# Editing a nanobody against a RimI-like acetylase

Our target is the ribosomal protein S18 acetylase RimI-like enzyme from Comamonas sp. BIGb0124.

Target sequence: MQMMENSVNITIRPMAEADLGEVSRIQALAYGADFLEADAVIRQRWQVSPHTAWVACTEGRAEGYLVAYRSAWGCITSLHGAFEPEPAGDCLYVHDLALAPALAGHGVGRRLVARAWQAGVEAGCRLTALVCVQQAGAFWRRLGYETAVPADGAMQRLLQGYGDGACYMHRRLPQEHAGSPGVAGNGAPVQPVGDR

Starting nanobody, numbered sequentially along the chain: QVQLVESGGGLVQAGGSLRLSCVVSGSVFNKYATGWYRQAPGKQRELVAAISPEGSTYYVDSVKGRFTISKDNAKKTVYLQMNSLKPEDTADYFCNLGGGGYSGIDVWGQGTQVTVSS

Every structure and change in binding here is predicted, not measured.

## Step 1

We begin with histidine in place of the binder's Tyr32 and glutamate in place of Gly101. Tyr32, in CDR1, only grazes the target, while the backbone of Gly101, in CDR3, hydrogen-bonds to target Tyr31.

Modeling suggests that the binder loses affinity, so the starting design remains the current lead. No reliable pose emerges to tell us why.

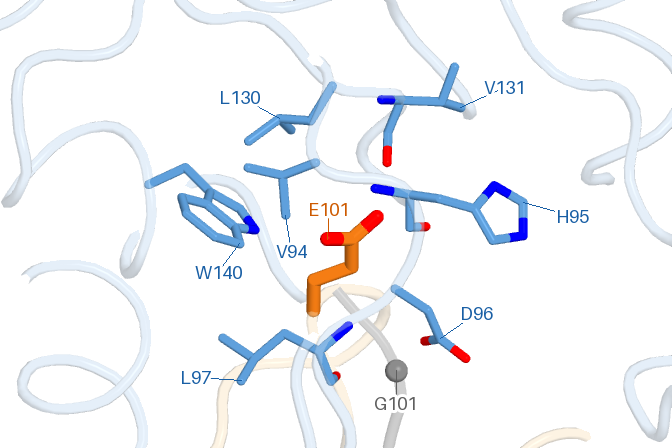
Glutamate in place of Gly101 near target His95, Asp96 and Trp140, with the old residue gray, the new orange and the target blue. The close-ups each come from a single predicted structure, whose polar contacts are dashed; a bond that most other predictions lack is treated as absent in the text.

## Step 2

Next comes leucine in place of CDR1's Lys31, which brushes target Ala30 and Gly32.

With this swap, we expect the nanobody to bind about as strongly, and the lead stays. Leucine meets target Phe35 and makes a backbone hydrogen bond with target Gly32, but binder Tyr102 leaves target Val133. Gain and loss may cancel.

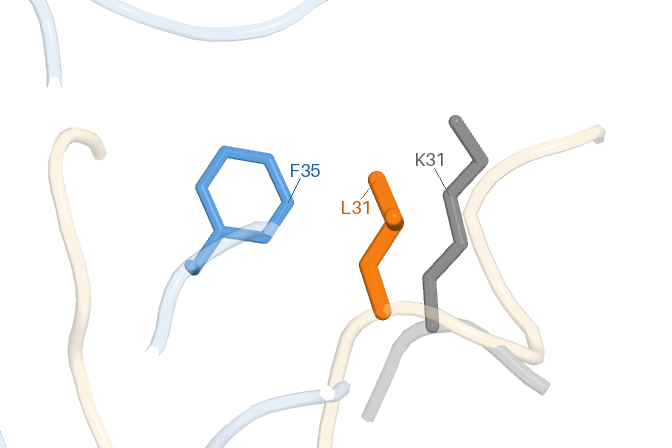
Leucine in place of Lys31, beside target Phe35.

## Step 3

Now take glycine in place of Tyr32 and isoleucine in place of Ser56. The tyrosine skims target Ala30 and Val133 through Gln135; the serine, in CDR2, has no lasting contact.

Computationally, this binder compares favorably with the current lead and replaces it. Both new residues touch the target only lightly, but the pose shifts. Binder Gly101 gains a backbone hydrogen bond with target Leu97, and binder Tyr102 hydrogen-bonds to target Glu37 and His95. The pair may help by letting CDR3 settle differently.

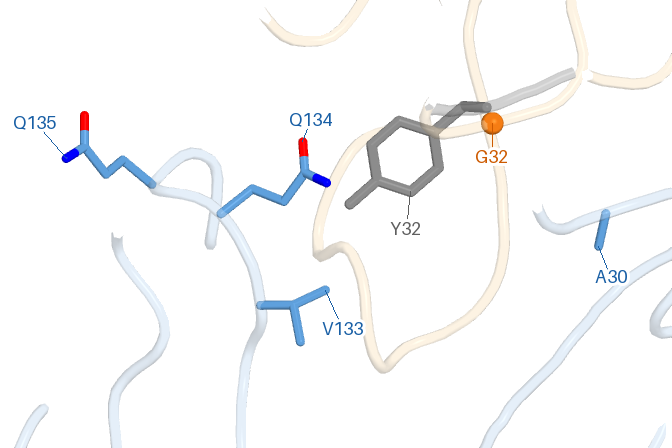
Glycine in place of Tyr32, near target Ala30, Val133, Gln134 and Gln135.

## Step 4

We try alanine in place of Lys31, which grazes target Ala30, and histidine in place of CDR3's Asp106, which has no steady partner.

This sequence is predicted to bind more loosely, so we drop it. Ala31 loses touch, and His106 just reaches target Leu99. Binder Ser27 gains a hydrogen bond to target Gln135, while binder Tyr102 loses its bond to target Glu37, possibly a poor trade.

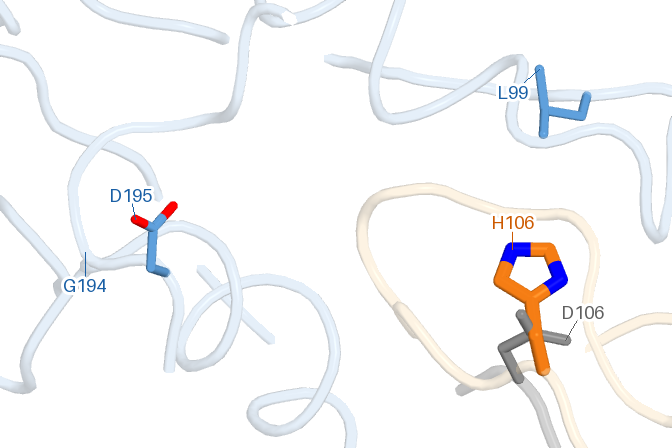
Histidine in place of Asp106, with target Leu99, Gly194 and Asp195.

## Step 5

Consider phenylalanine in place of CDR2's Glu54 and tryptophan in place of CDR3's Ile105. The glutamate hydrogen-bonds to the backbone of target Ala33; the isoleucine rests on target Gln134.

The modeled affinity falls, and we keep neither. Phe54 lies against target Gly32, Ala33 and Leu36, and Trp105 against target Gln135, but binder Tyr102 leaves target Asp96. Perhaps the added bulk disturbs how CDR3 sits.

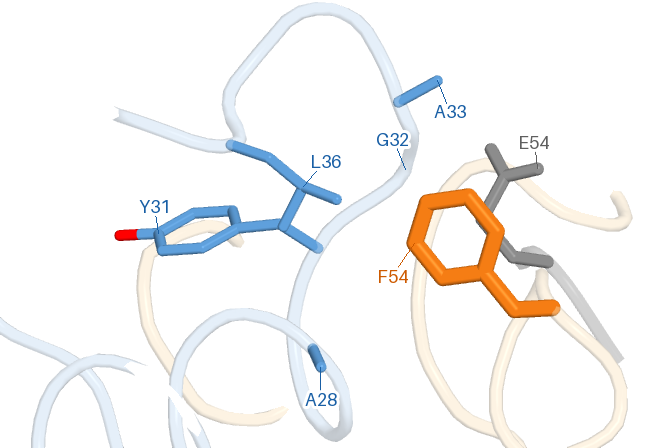
Phenylalanine in place of Glu54, near target Gly32, Ala33 and Leu36.

## Step 6

What about lysine in place of the binder's Ala33 and serine in place of Gly99? The alanine, in CDR1, pairs backbone to backbone with target Ala30; the glycine, in CDR3, brushes target Ala30 and Leu99.

So edited, the nanobody is expected to bind far less strongly, and the lead stands. There is no trustworthy pose, though such a close backbone approach may leave little room for larger side chains.

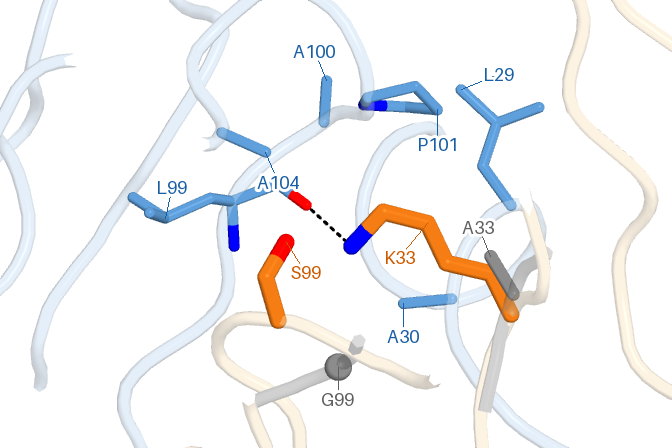
Lysine in place of Ala33 and serine in place of Gly99, near target Ala30 and Leu99.

## Step 7

We return to leucine in place of Lys31, which in the current lead only skims target Ala30.

The computed comparison is favorable, and we carry Leu31 forward. It now sits against target Gln134. The same swap was neutral in step 2, so the surroundings created in step 3 seem to suit a sizable hydrophobic side chain better.

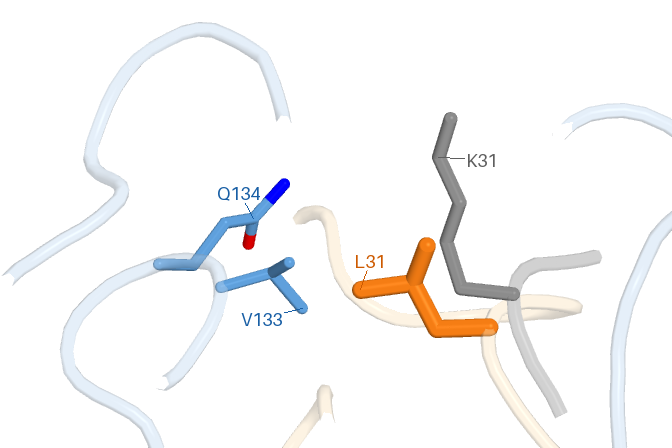
Leucine in place of Lys31, beside target Val133 and Gln134.

## Step 8

Here we put valine in place of Glu54 and phenylalanine in place of Gly99. Both old residues hydrogen-bond to the target's backbone, at Ala33 and Leu99 respectively.

The resulting sequence binds more loosely in the prediction and is set aside. Val54 still touches target Ala33, and Phe99 contacts target Leu97, Leu99 and Phe139, but both hydrogen bonds disappear. The extra hydrophobic contact apparently cannot compensate.

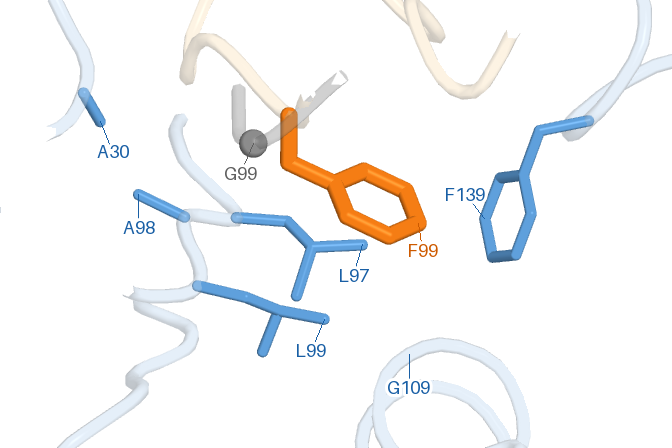
Phenylalanine in place of Gly99, among target Leu97, Leu99 and Phe139.

## Step 9

Within CDR3, we try isoleucine in place of Gly100 and lysine in place of Asp106. The glycine lightly touches target Ala30, Tyr31, Leu97 and Ala98; the aspartate grazes target Arg142.

Modeling suggests a large loss of affinity, so neither stays. Without a dependable pose, we can only suspect crowding by the isoleucine or repulsion between lysine and arginine.

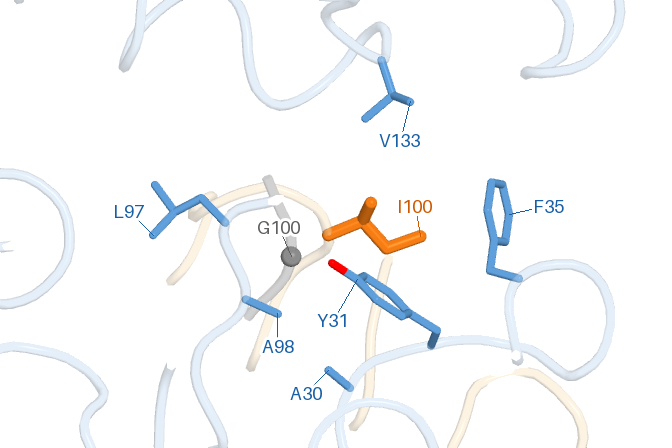
Isoleucine in place of Gly100, near target Ala30, Tyr31, Leu97 and Ala98.

## Step 10

Next is glycine in place of Glu54, the partner of target Ala33, with phenylalanine in place of Tyr102. This CDR3 tyrosine nestles among target residues including Tyr31, Phe35, Val133 and Tyr162, and hydrogen-bonds to target Glu37 and His95.

We expect this version to bind about as strongly, leaving the lead unchanged. Phe102 keeps most of the packing without those two bonds, and Gly54 merely brushes target Gly32. The lost side-chain hydrogen bonds look dispensable here.

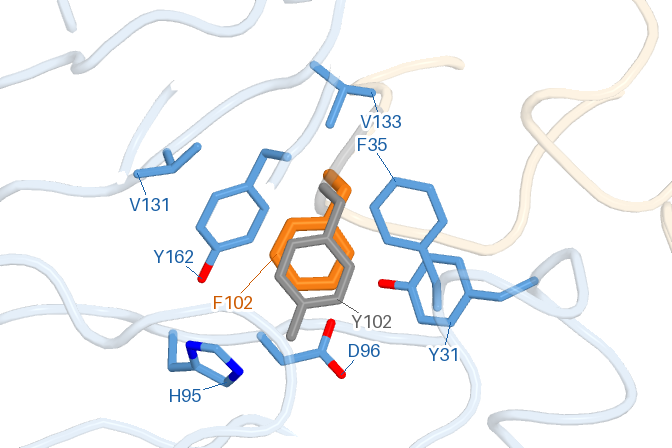
Phenylalanine in place of Tyr102, among target Tyr31, Phe35, Val133 and Tyr162.

## Step 11

Suppose we put methionine in place of both Leu31, which leans on target Gln134, and Tyr102, in its partly aromatic pocket.

Computationally, this binder is comparable to the current lead, which we retain. Met31 makes only glancing contacts. Met102 settles against target His95, Asp96, Leu97, Leu130 and Trp140, and its backbone bonds to that tryptophan as binder Gly101 lets go. A flexible hydrophobic chain can apparently find another fit.

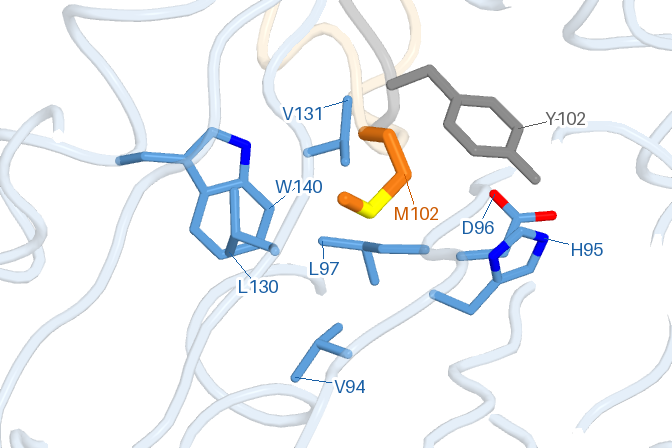
Methionine in place of Tyr102, near target His95, Leu97, Leu130 and Trp140.

## Step 12

Now we have isoleucine in place of both CDR1's Val28 and CDR3's Ser103. Each grazes target Ala136, and the serine also skims target Cys132, Val133 and Gly137.

This sequence is predicted to bind more tightly and becomes the current lead. Ile28 presses on target Gln135, and Ile103 on target Tyr31. Binder Leu31 gains a backbone bond with target Gly32, while binder Tyr102 exchanges target His95 and Asp96 for Val131 and Cys132. Firmer packing probably helps, though we cannot credit either swap alone.

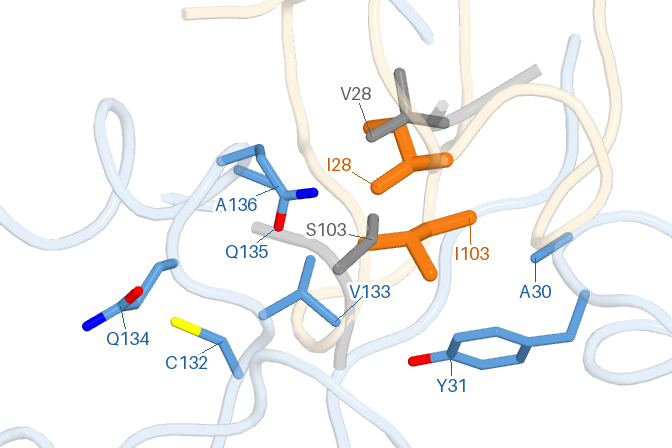
Isoleucine in place of Ser103 and Val28, with target Tyr31, Gln135 and Ala136.

## Step 13

Take methionine in place of the binder's Ala33, backbone-paired with target Ala30, and isoleucine in place of CDR3's Gly104, which just reaches target Ala136.

The modeled affinity drops sharply, and we discard both. Met33 contacts target Pro101, and Ile104 meets target Leu97 and Phe139. However, binder Leu31 and Gly99 lose their backbone bonds to the target, suggesting that bulk wedges the chains apart.

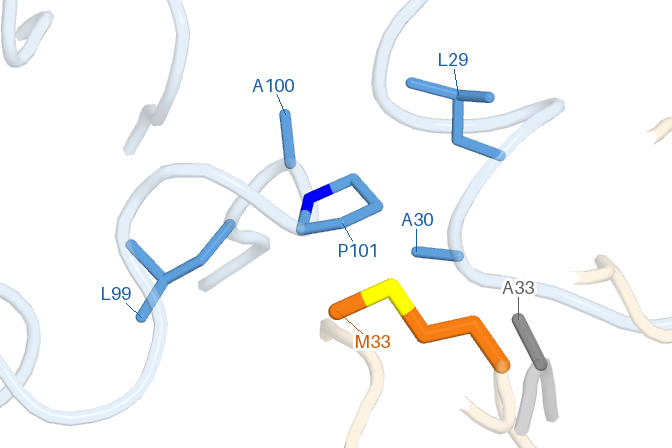
Methionine in place of Ala33, near target Ala30 and Pro101.

## Step 14

We turn to leucine in place of Ile28, which rests on target Gln135, and isoleucine in place of Asp106, now hydrogen-bonded to the backbone of target Gly105.

With these swaps, predicted binding is far weaker, so the lead holds. No convincing pose is available. Isoleucine's side chain cannot make aspartate's hydrogen bond, which may contribute.

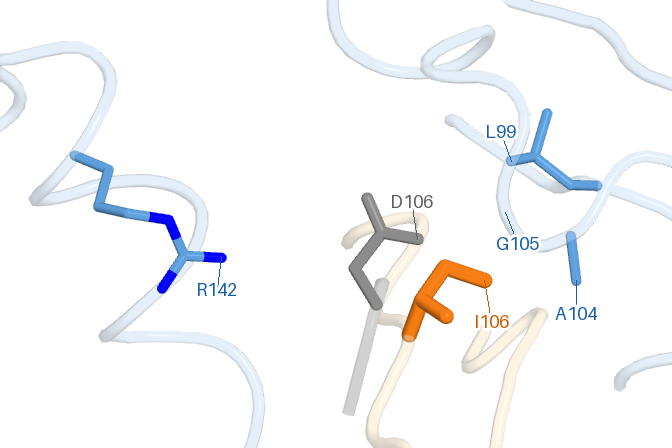
Isoleucine in place of Asp106, near target Gly105 and Arg142.

## Step 15

In CDR1, we try leucine in place of Ser27, which hydrogen-bonds to target Gln135, and valine in place of Ala33, the backbone partner of target Ala30.

Computationally, this binder compares very unfavorably and is dropped. Its pose is uncertain, but lysine, methionine and valine at binder position 33 have all accompanied large losses. That suggests limited space, although none was tested alone.

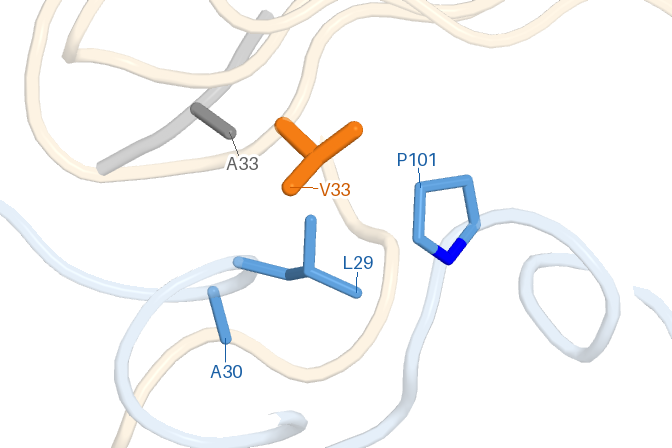
Valine in place of Ala33, near target Leu29, Ala30 and Pro101.

## Step 16

Consider proline in place of Gly101 and phenylalanine in place of Tyr102. The glycine's backbone bonds to target Tyr31, Leu97 and Trp140; the tyrosine fills its pocket and bonds to the target's backbone at Val133 and Tyr162.

This sequence is predicted to bind more loosely, so we leave it. The pose shifts, with Phe102 against target His95, Asp96, Val133 and Tyr162. Pro101 touches target Tyr31 and Phe35 but makes none of glycine's bonds. Since phenylalanine seemed tolerated in step 10, we suspect proline, which is rigid and lacks a backbone NH.

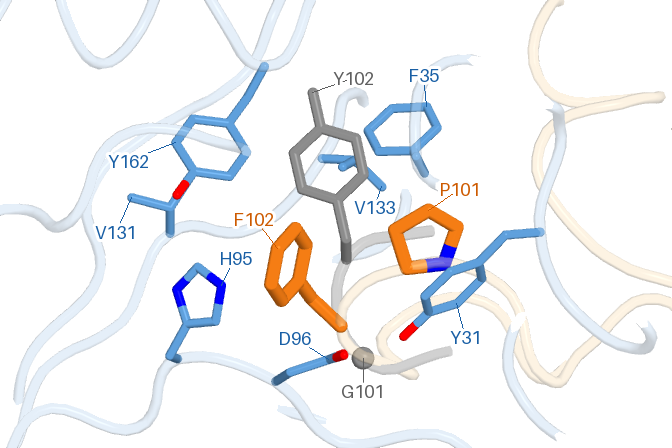
Phenylalanine in place of Tyr102 and proline in place of Gly101, among target Tyr31, Phe35, His95 and Tyr162.

## What this target wants

The best design is the lead from step 12: QVQLVESGGGLVQAGGSLRLSCVVSGSIFNLGATGWYRQAPGKQRELVAAISPEGITYYVDSVKGRFTISKDNAKKTVYLQMNSLKPEDTADYFCNLGGGGYIGIDVWGQGTQVTVSS

It carries Ile28, Leu31, Gly32, Ile56 and Ile103. We predict much stronger binding than at the start, with moderate confidence in the modeled interface.

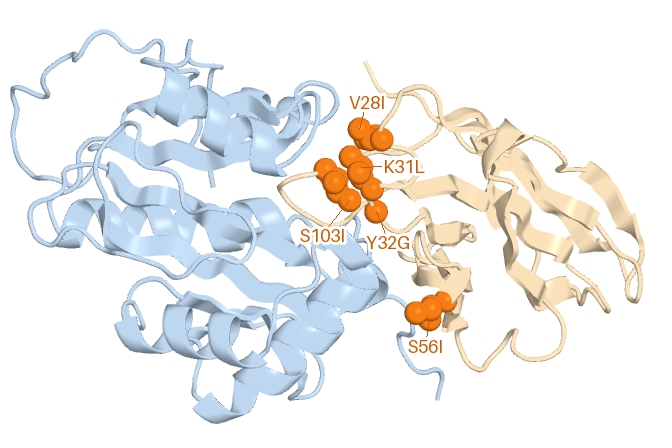
The final complex, target pale blue and binder pale orange, with side chains that differ from the start as orange spheres.

The predictions favor close backbone pairing: binder Leu31, Ala33, Gly99 and Gly101 bond with target Gly32, Ala30, Leu99 and Leu97, respectively.

Around those bonds, they favor hydrophobic packing from binder Ile28, Leu31, Ile103 and Ile105, and a large residue at 102, where phenylalanine or methionine may stand in for tyrosine. Binder Ser27, Glu54 and Asp106 add polar contacts, while framework Tyr37, Leu47 and Trp108 cover the target around Pro101 and Ala104.

Judging from paired swaps, the predictions argue against enlarging binder Ala33 or the glycines at 99, 100, 101 and 104, and against replacing Asp106. They favor adding packing where it leaves the backbone hydrogen bonds intact.